# Editing a minibinder against a carboxypeptidase regulatory-like domain

The binder covered a broad surface of its target, a carboxypeptidase regulatory-like domain-containing protein from the PVC group of bacteria. That surface took in a helix near the N-terminus, the face of several strands, a loop with neighbouring phenylalanines, and the C-terminal tail. All structures and binding effects described here were computed, and only experiments could confirm them.

Target sequence: MINRNLLLAVSFVIATGCSSSGPEPSHLSGKVTFKGQPVPAGYISFEPDLTVGGQIKVLQIKDGVFDSAKEVPSPESEPGLRPGTYQIRIAGFDGKRIPFFGQGKQIFNELEDTYTVPAGQSTHDFVVPESAGENVKIQRTADT

Starting minibinder, 69 residues: QDYDDIIVYFEYEGKEWVLFFEGDKLIIESEDEVFTFTEEDDLDIYIVGDYFYIFYNGNASRFRRRRRQ

Modelled complex:
Amino acid sequence: MINRNLLLAVSFVIATGCSSSGPEPSHLSGKVTFKGQPVPAGYISFEPDLTVGGQIKVLQIKDGVFDSAKEVPSPESEPGLRPGTYQIRIAGFDGKRIPFFGQGKQIFNELEDTYTVPAGQSTHDFVVPESAGENVKIQRTADT
Amino acid sequence: QDYDDIIVYFEYEGKEWVLFFEGDKLIIESEDEVFTFTEEDDLDIYIVGDYFYIFYNGNASRFRRRRRQ
């Protein structure tokens, strides 16, 4: 019981409040849709390019909505998103809980794209192409 | 539930880790640590492409899966 927290809690340990004296963090929010419907559950990850730097941000999609301002605070990540170009990955799930896979079954192949986050508060809606829903790979991983 | 064909290898904090299922339990272990989770724990995983994600107690982490050659 106590030992389980050591694996995941260690990711909280290293605090590095870099420059909190700068401008307010930039934030991005919006909707994610697939075939005209809100993506029930999922995530959008933001991997900064080298000119932006910083850490990868993973934001949850809930009922088609993501919002970096609702991110759970962590001592290991700075709030918000630095302005600049990111490689993004969008995954969506049907929201029908399965043991250990609480967002359910994948409904489209992970979308990879780029996006440039502007400074300040902004919104952007992402539309997953219908073609991403063709031949969705079953999420089975066997490293034999 | 039978997830016996799911196994994930990854590196974290200089150690090699493996995630797999045994019966109705999810096991995450390294050479010197073993963690066991059940459906009652607030833990979910997702395996997508070269990555897997752990959602635990309201936090999300991404790990790169190690590939077998």

In the starting model, the binder's Phe35 and Phe37 lay against the target's helix, and its Val48 and Tyr53 against the strand face. Binder residues Phe21 and Ile45 met the target's Phe100–Phe101 loop, while Ile7 ran alongside the tail. Each variant was made from the running best, initially the starting design, and compared with it.

## Variant 1: position 45

Leucine in place of the binder's Ile45 was predicted to be harmless, with no clear gain. Both isomers, in this fifth-strand position, packed against target Phe101 and hydrogen-bonded backbone to backbone with target Phe100. Moving the side chain's branch point apparently mattered little, and isoleucine stayed.

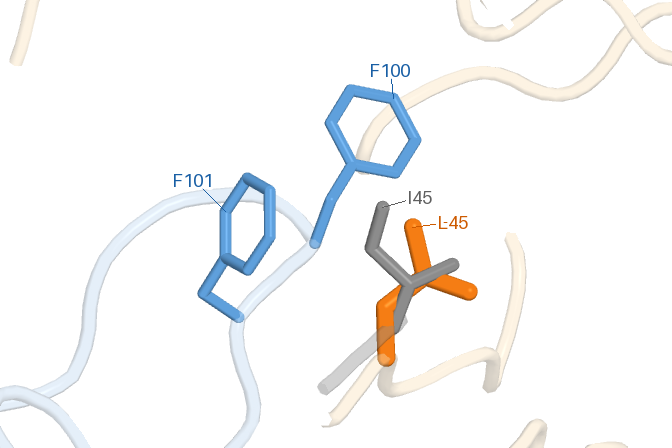
Leucine (orange, new) in place of Ile45 (gray, old), with target Phe100 and Phe101 in blue. Throughout, dashed lines are the polar contacts of just the one model drawn; only those that persist from model to model count as bonds in the text.

## Variant 2: position 47

Phenylalanine in place of Ile47 was predicted to weaken binding. Further along the same binder strand, isoleucine had rested against Thr141 in the target's tail. The variant could not be placed reliably on the target, so no new contacts could explain the result. It was discarded.

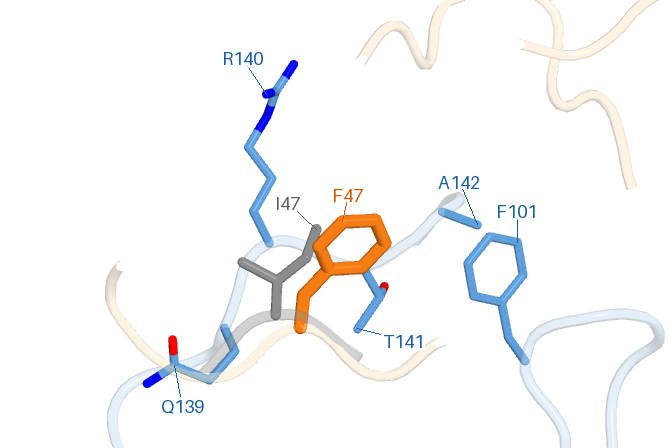
Phenylalanine in place of Ile47, with target Phe101 and Gln139 through Ala142.

## Variant 3: position 63

With histidine in place of Phe63, on the binder's seventh strand, the predicted effect was positive. Phenylalanine had made no lasting target contact, and the smaller, more polar histidine only grazed target Phe12. Elsewhere, binder Val48 gained packing with target Gln139 and binder Tyr56 with target Asn5, while binder Tyr51 left target Arg89. These mixed changes offered no clear explanation, but the variant became the running best.

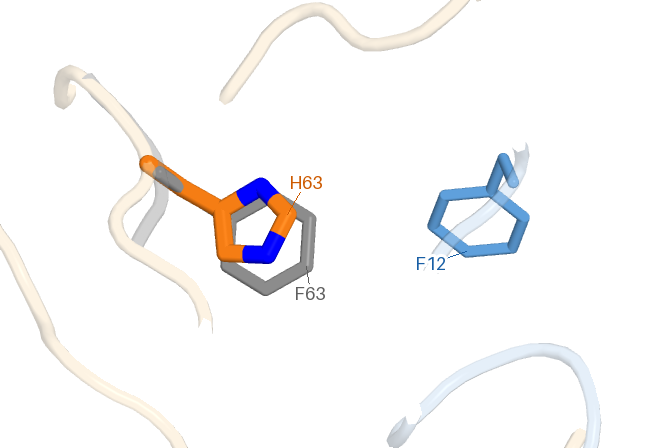
Histidine in place of Phe63, with target Phe12.

## Variant 4: positions 12 and 37

Tryptophan in place of Tyr12, together with glutamine in place of Phe37, was predicted to be very harmful. On the binder's first strand, tyrosine had brushed target Ser11, whereas tryptophan found no steady partner. On the fourth, phenylalanine had packed against target Leu8, whereas glutamine lay against target Phe100. Binder Ile7 also lost its backbone bond to target Thr141. Removing a hydrophobic contact with the helix may have been costly, but neither edit was tested alone. Both were dropped.

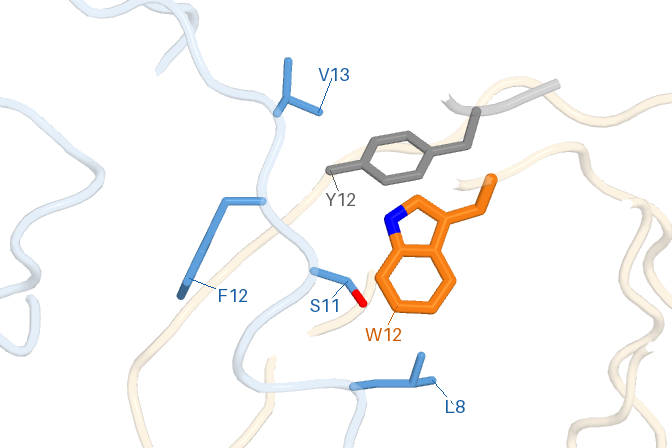
Tryptophan in place of Tyr12, with target Leu8, Ser11, Phe12 and Val13.

## Variant 5: positions 63 and 65

Lysine in place of His63 and methionine in place of Arg65 had a negative predicted effect. From a binder loop, arginine had formed a salt bridge with target Asp143 and a hydrogen bond to the backbone of target Arg140. Neither new residue held a target contact, and the binder shifted. Uncharged methionine cannot form a salt bridge, a plausible cause, though lysine may have contributed. Neither edit was kept.

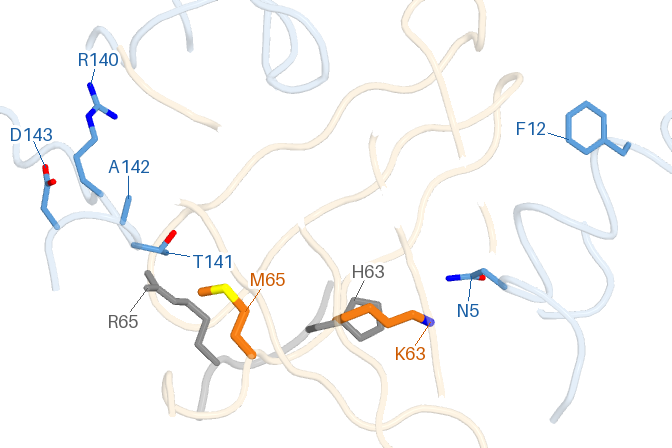
Lysine in place of His63 and methionine in place of Arg65, with target Asn5, Phe12 and Arg140 through Asp143.

## Variant 6: position 47

Phenylalanine in place of Ile47, now alongside His63, was predicted to be harmful. The ring kept isoleucine's contact with target Thr141 and reached target Phe101. However, the binder moved, its Ile6 lost that same Phe101, and its Ile7 lost the backbone bond to Thr141. The bulkier side chain seemed to gain contact at other residues' expense, and was rejected.

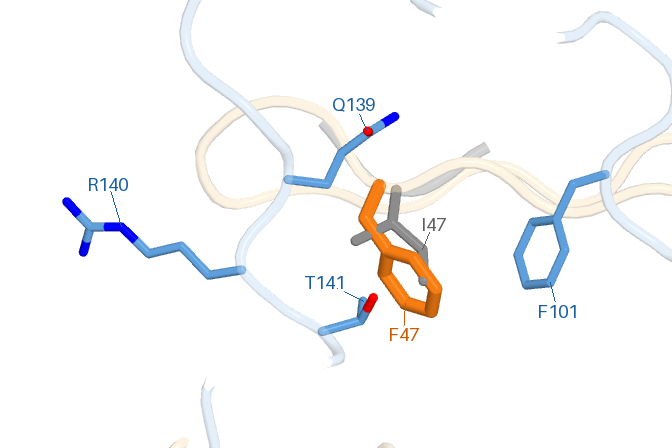
Phenylalanine in place of Ile47, with target Phe101, Gln139, Arg140 and Thr141.

## Variant 7: position 48

Glutamine in place of the binder's Val48 was predicted to weaken binding greatly. Valine, on the fifth strand, had nestled against target Tyr43, Glu110 and Gln139. The variant had no dependable bound arrangement, so one could only infer that a longer, polar side chain suited this spot poorly. Valine remained.

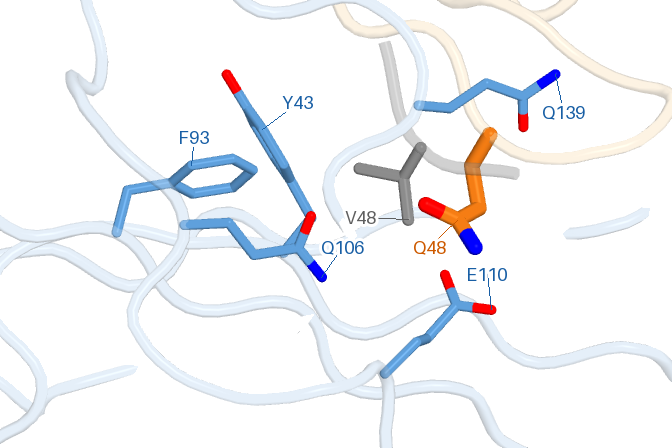
Glutamine in place of Val48, with target Tyr43, Phe93, Gln106, Glu110 and Gln139.

## Variant 8: positions 3 and 48

For phenylalanine in place of Tyr3 plus glutamine in place of Val48, the predicted effect was strongly negative. Tyrosine, in the binder's opening loop, had hydrogen-bonded to the backbone of target Pro99 and touched target Phe100 and Phe101. Again the modelled placement was uncertain. Glutamine alone had already done similar damage, so the discarded pair revealed little about position 3.

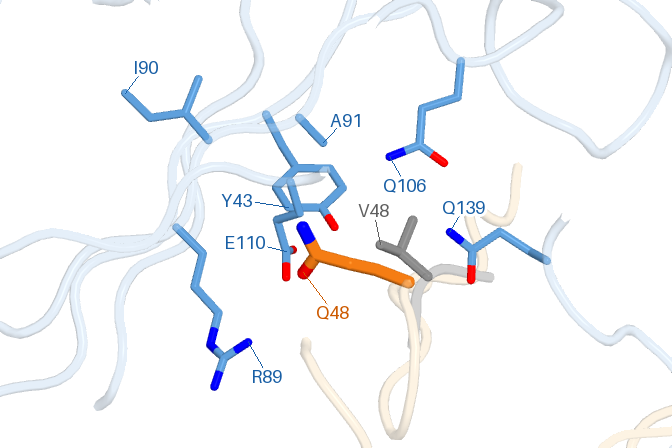
Glutamine in place of Val48, laid onto the earlier design's pose, with target Tyr43, Arg89, Ala91, Glu110 and Gln139 among the residues drawn.

## Variant 9: position 44

Serine in place of Asp44 was predicted to be harmful. This fifth-strand aspartate had formed a salt bridge with target Arg97 and a hydrogen bond to the backbone of target Gly102. Short, neutral serine merely skimmed target Gln60, Phe100 and Gly102. New contacts from binder Tyr12 and Ile28 to the target's N-terminal region apparently did not make up for the lost charge pairing. Aspartate was retained.

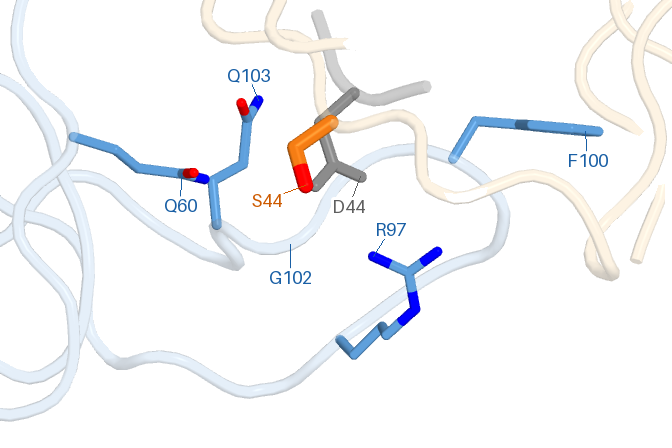
Serine in place of Asp44, with target Gln60, Arg97, Phe100, Gly102 and Gln103.

## Variant 10: position 24

Glycine in place of Asp24 was predicted to strengthen binding. Both residues, in a binder loop, had only marginal contact with target Phe100, and some packing by binder Tyr3 and Asp44 disappeared. The contacts therefore did not explain the gain, although glycine's backbone freedom may have eased the turn. This variant became the running best.

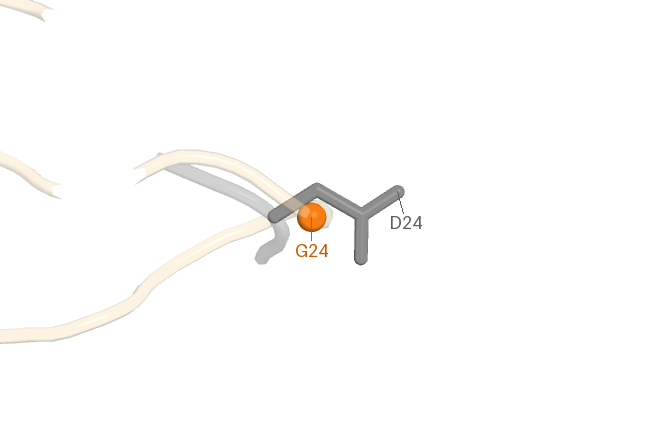
Glycine in place of Asp24, with no target residue near enough to be drawn.

## Variant 11: positions 3 and 7

Phenylalanine in place of Tyr3, combined with leucine in place of Ile7, was predicted to be helpful. Tyrosine had lain against target Ile98 and Pro99, and phenylalanine kept the Ile98 contact. On the first strand, leucine preserved isoleucine's backbone bonds to target Thr141 and Asp143 and its packing with target Ala142. Binder Leu26 gained contact with target Phe101. Hydrophobic packing around the loop may have improved, but the credit could not be divided. Both edits entered the running best.

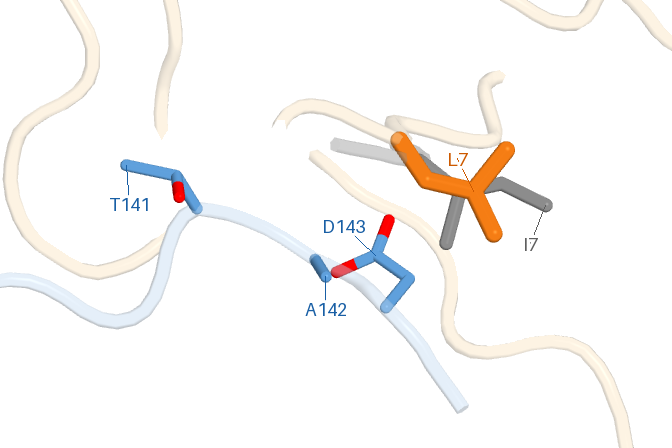
Leucine in place of Ile7, with target Thr141, Ala142 and Asp143.

## Variant 12: position 47

On this updated binder, phenylalanine in place of Ile47 had a strongly negative predicted effect. The ring again added target Phe101 to the existing Thr141 contact. Meanwhile, binder Asp5 lost its backbone bond to target Thr141, and binder Val48 lost target Gln139. Extra bulk here appeared to disturb the hold on the tail, and isoleucine stayed.

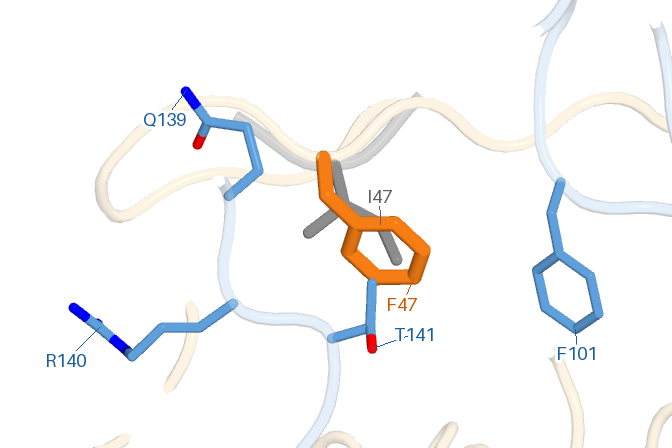
Phenylalanine in place of Ile47, beside target Phe101 and Gln139 through Thr141.

## Variant 13: position 66

Threonine in place of Arg66 was predicted to leave binding about unchanged. Either residue, in the binder's terminal loop, only grazed target Asp143, which suggested that this charge contributed little. Elsewhere, binder Asp41 gained a salt bridge with target Arg4, while binder Asp5 and Tyr46 lost hydrogen bonds. The edit was not adopted.

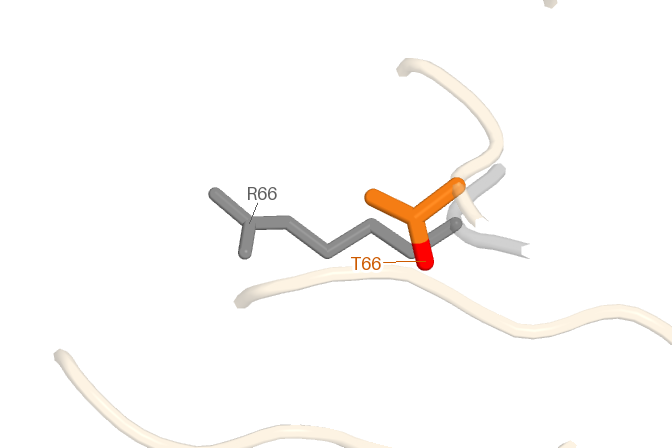
Threonine in place of Arg66, with no target residue within drawing range.

## Variant 14: position 48

Glutamine in place of Val48, tried on the newer running best, was predicted to be very harmful. Valine had still been packing against target Tyr43, Glu110 and Gln139, and the variant once more lacked a trustworthy placement. The intervening edits had evidently not made glutamine tolerable, so it was set aside.

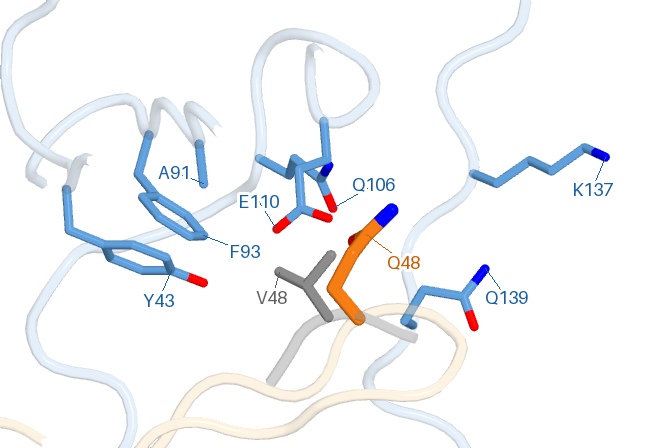
Glutamine in place of Val48, with target Tyr43, Ala91, Phe93, Gln106, Glu110, Lys137 and Gln139.

## Variant 15: position 45

Lysine in place of Ile45 was predicted to weaken binding sharply. Isoleucine had packed against target Phe101 while its backbone bonded to target Phe100 and Gly102. No reliable complex emerged with lysine. Since leucine had been tolerated, this position probably needed a nonpolar side chain, with a charge being costly to bury against the ring. The running best was unchanged.

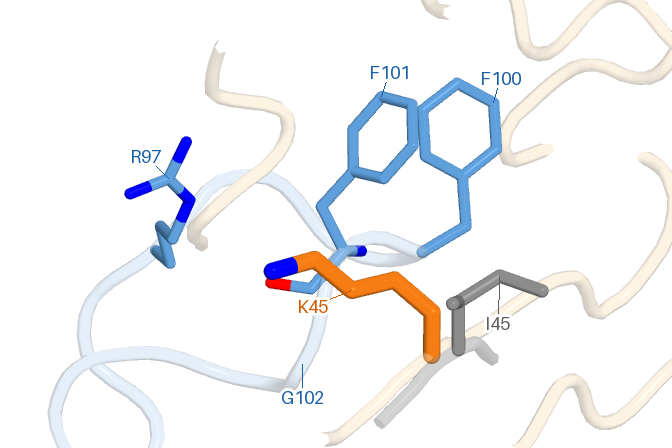
Lysine in place of Ile45, laid onto the earlier design's pose, with target Arg97, Phe100, Phe101 and Gly102.

## Variant 16: positions 26 and 47

With isoleucine in place of Leu26 and phenylalanine in place of Ile47, the predicted effect was strongly negative. On the binder's third strand, leucine had touched target Phe100 and Phe101, but isoleucine reached only Phe100. Phe47 again met target Phe101 and Thr141, and binder Val48 again lost target Gln139. Phenylalanine alone had fared similarly, leaving the role of Ile26 unclear. Both edits were rejected.

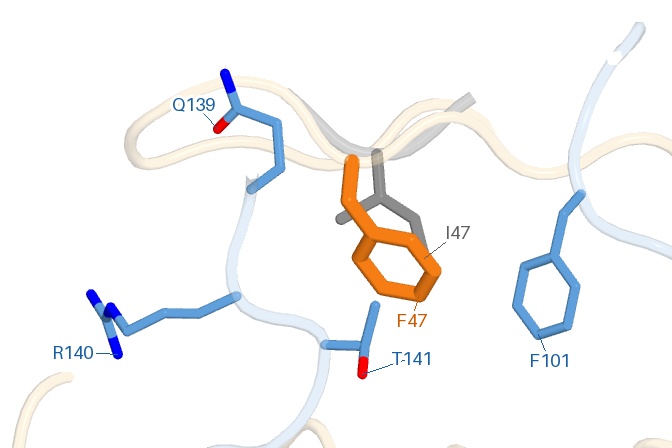
Phenylalanine in place of Ile47, shown with target Phe101, Gln139, Arg140 and Thr141.

## Variant 17: position 60

Glycine in place of Ala60, on the binder's seventh strand, had a positive predicted effect. Alanine had packed against target Val58, which glycine scarcely reached. Removing the methyl group might have let the surfaces settle more comfortably, but no new contact supported that idea. The variant became the running best.

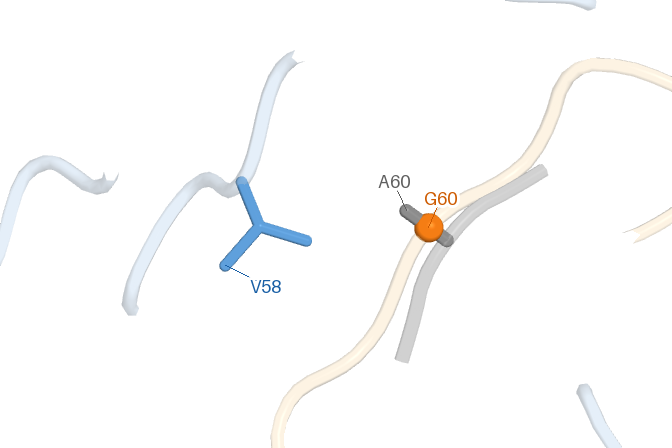
Glycine in place of Ala60, with target Val58.

## Variant 18: position 6

Valine in place of Ile6 was predicted to weaken binding. One carbon shorter, valine lost this first-strand residue's packing with target Phe101 and only brushed target Thr141. Next door, binder Leu7 lost its backbone bonds to target Thr141 and Asp143. Isoleucine's reach probably helped keep the strand aligned with the tail, and it was retained.

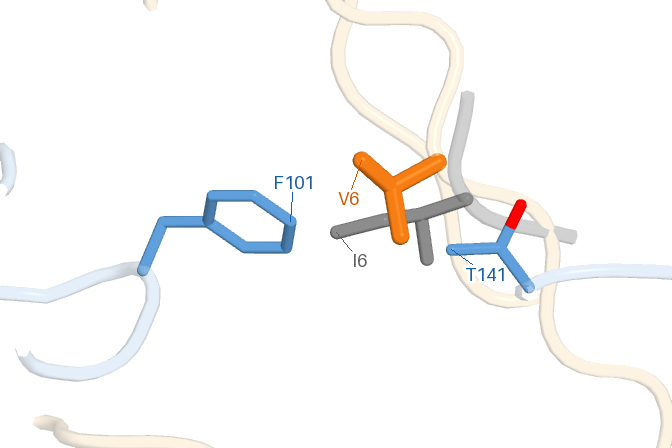
Valine in place of Ile6, with target Phe101 and Thr141.

## Variant 19: positions 7 and 55

Glutamine in place of Leu7, along with leucine in place of Phe55, was predicted to be very harmful. Glutamine lost leucine's backbone pairing with the tail and its packing against target Ala142. On the sixth strand, Phe55 had spanned target Tyr43, Val58, Leu59 and Gln60, whereas leucine reached only Val58 and Gln60. Either loss could have mattered, and neither edit was carried forward.

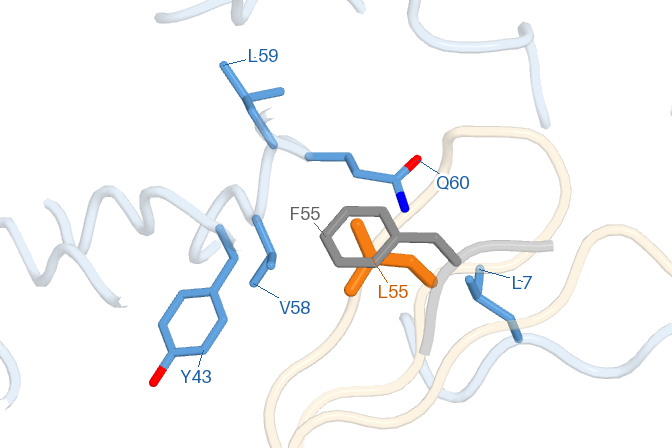
Leucine in place of Phe55, with target Leu7, Tyr43, Val58, Leu59 and Gln60.

## The best design

Variant 17 was the best overall, carrying Phe3, Leu7, Gly24, Gly60 and His63. It was predicted to bind far more strongly than the starting design, and its interface was modelled with confidence.

Final sequence: QDFDDILVYFEYEGKEWVLFFEGGKLIIESEDEVFTFTEEDDLDIYIVGDYFYIFYNGNGSRHRRRRRQ

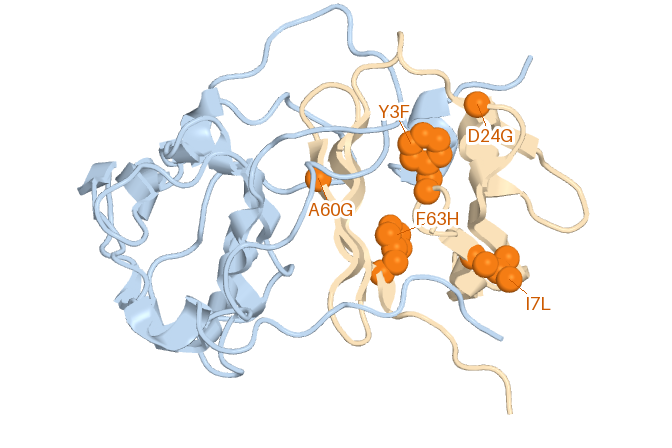
The final complex, with the target pale blue, the binder pale orange and side chains that differ from the start as orange spheres.

## What this target wanted from a binder

The predictions favored well-fitted hydrophobic side chains around the target's Phe101 and tail: isoleucine at binder position 6, isoleucine or leucine at 45, and isoleucine at 47. They also favored compact Val48 against target Tyr43. Designs with isoleucine or leucine at binder position 7 could pair with the tail's backbone, and losing that pairing repeatedly accompanied weaker predicted binding.

Among charges, the predictions favored binder Asp44 opposite target Arg97. Binder Arg65 opposite target Asp143 also looked worth keeping, as did Phe37 on the helix and Phe55 on the strand face, though these were changed only in pairs. Glycine at 24 and 60 and histidine at 63 were predicted to help for reasons the contacts left open.

The edits to avoid, according to the predictions, were those that shortened Ile6, neutralized Asp44, put a charge at 45, placed an aromatic ring at 47 or introduced a longer polar side chain at 48.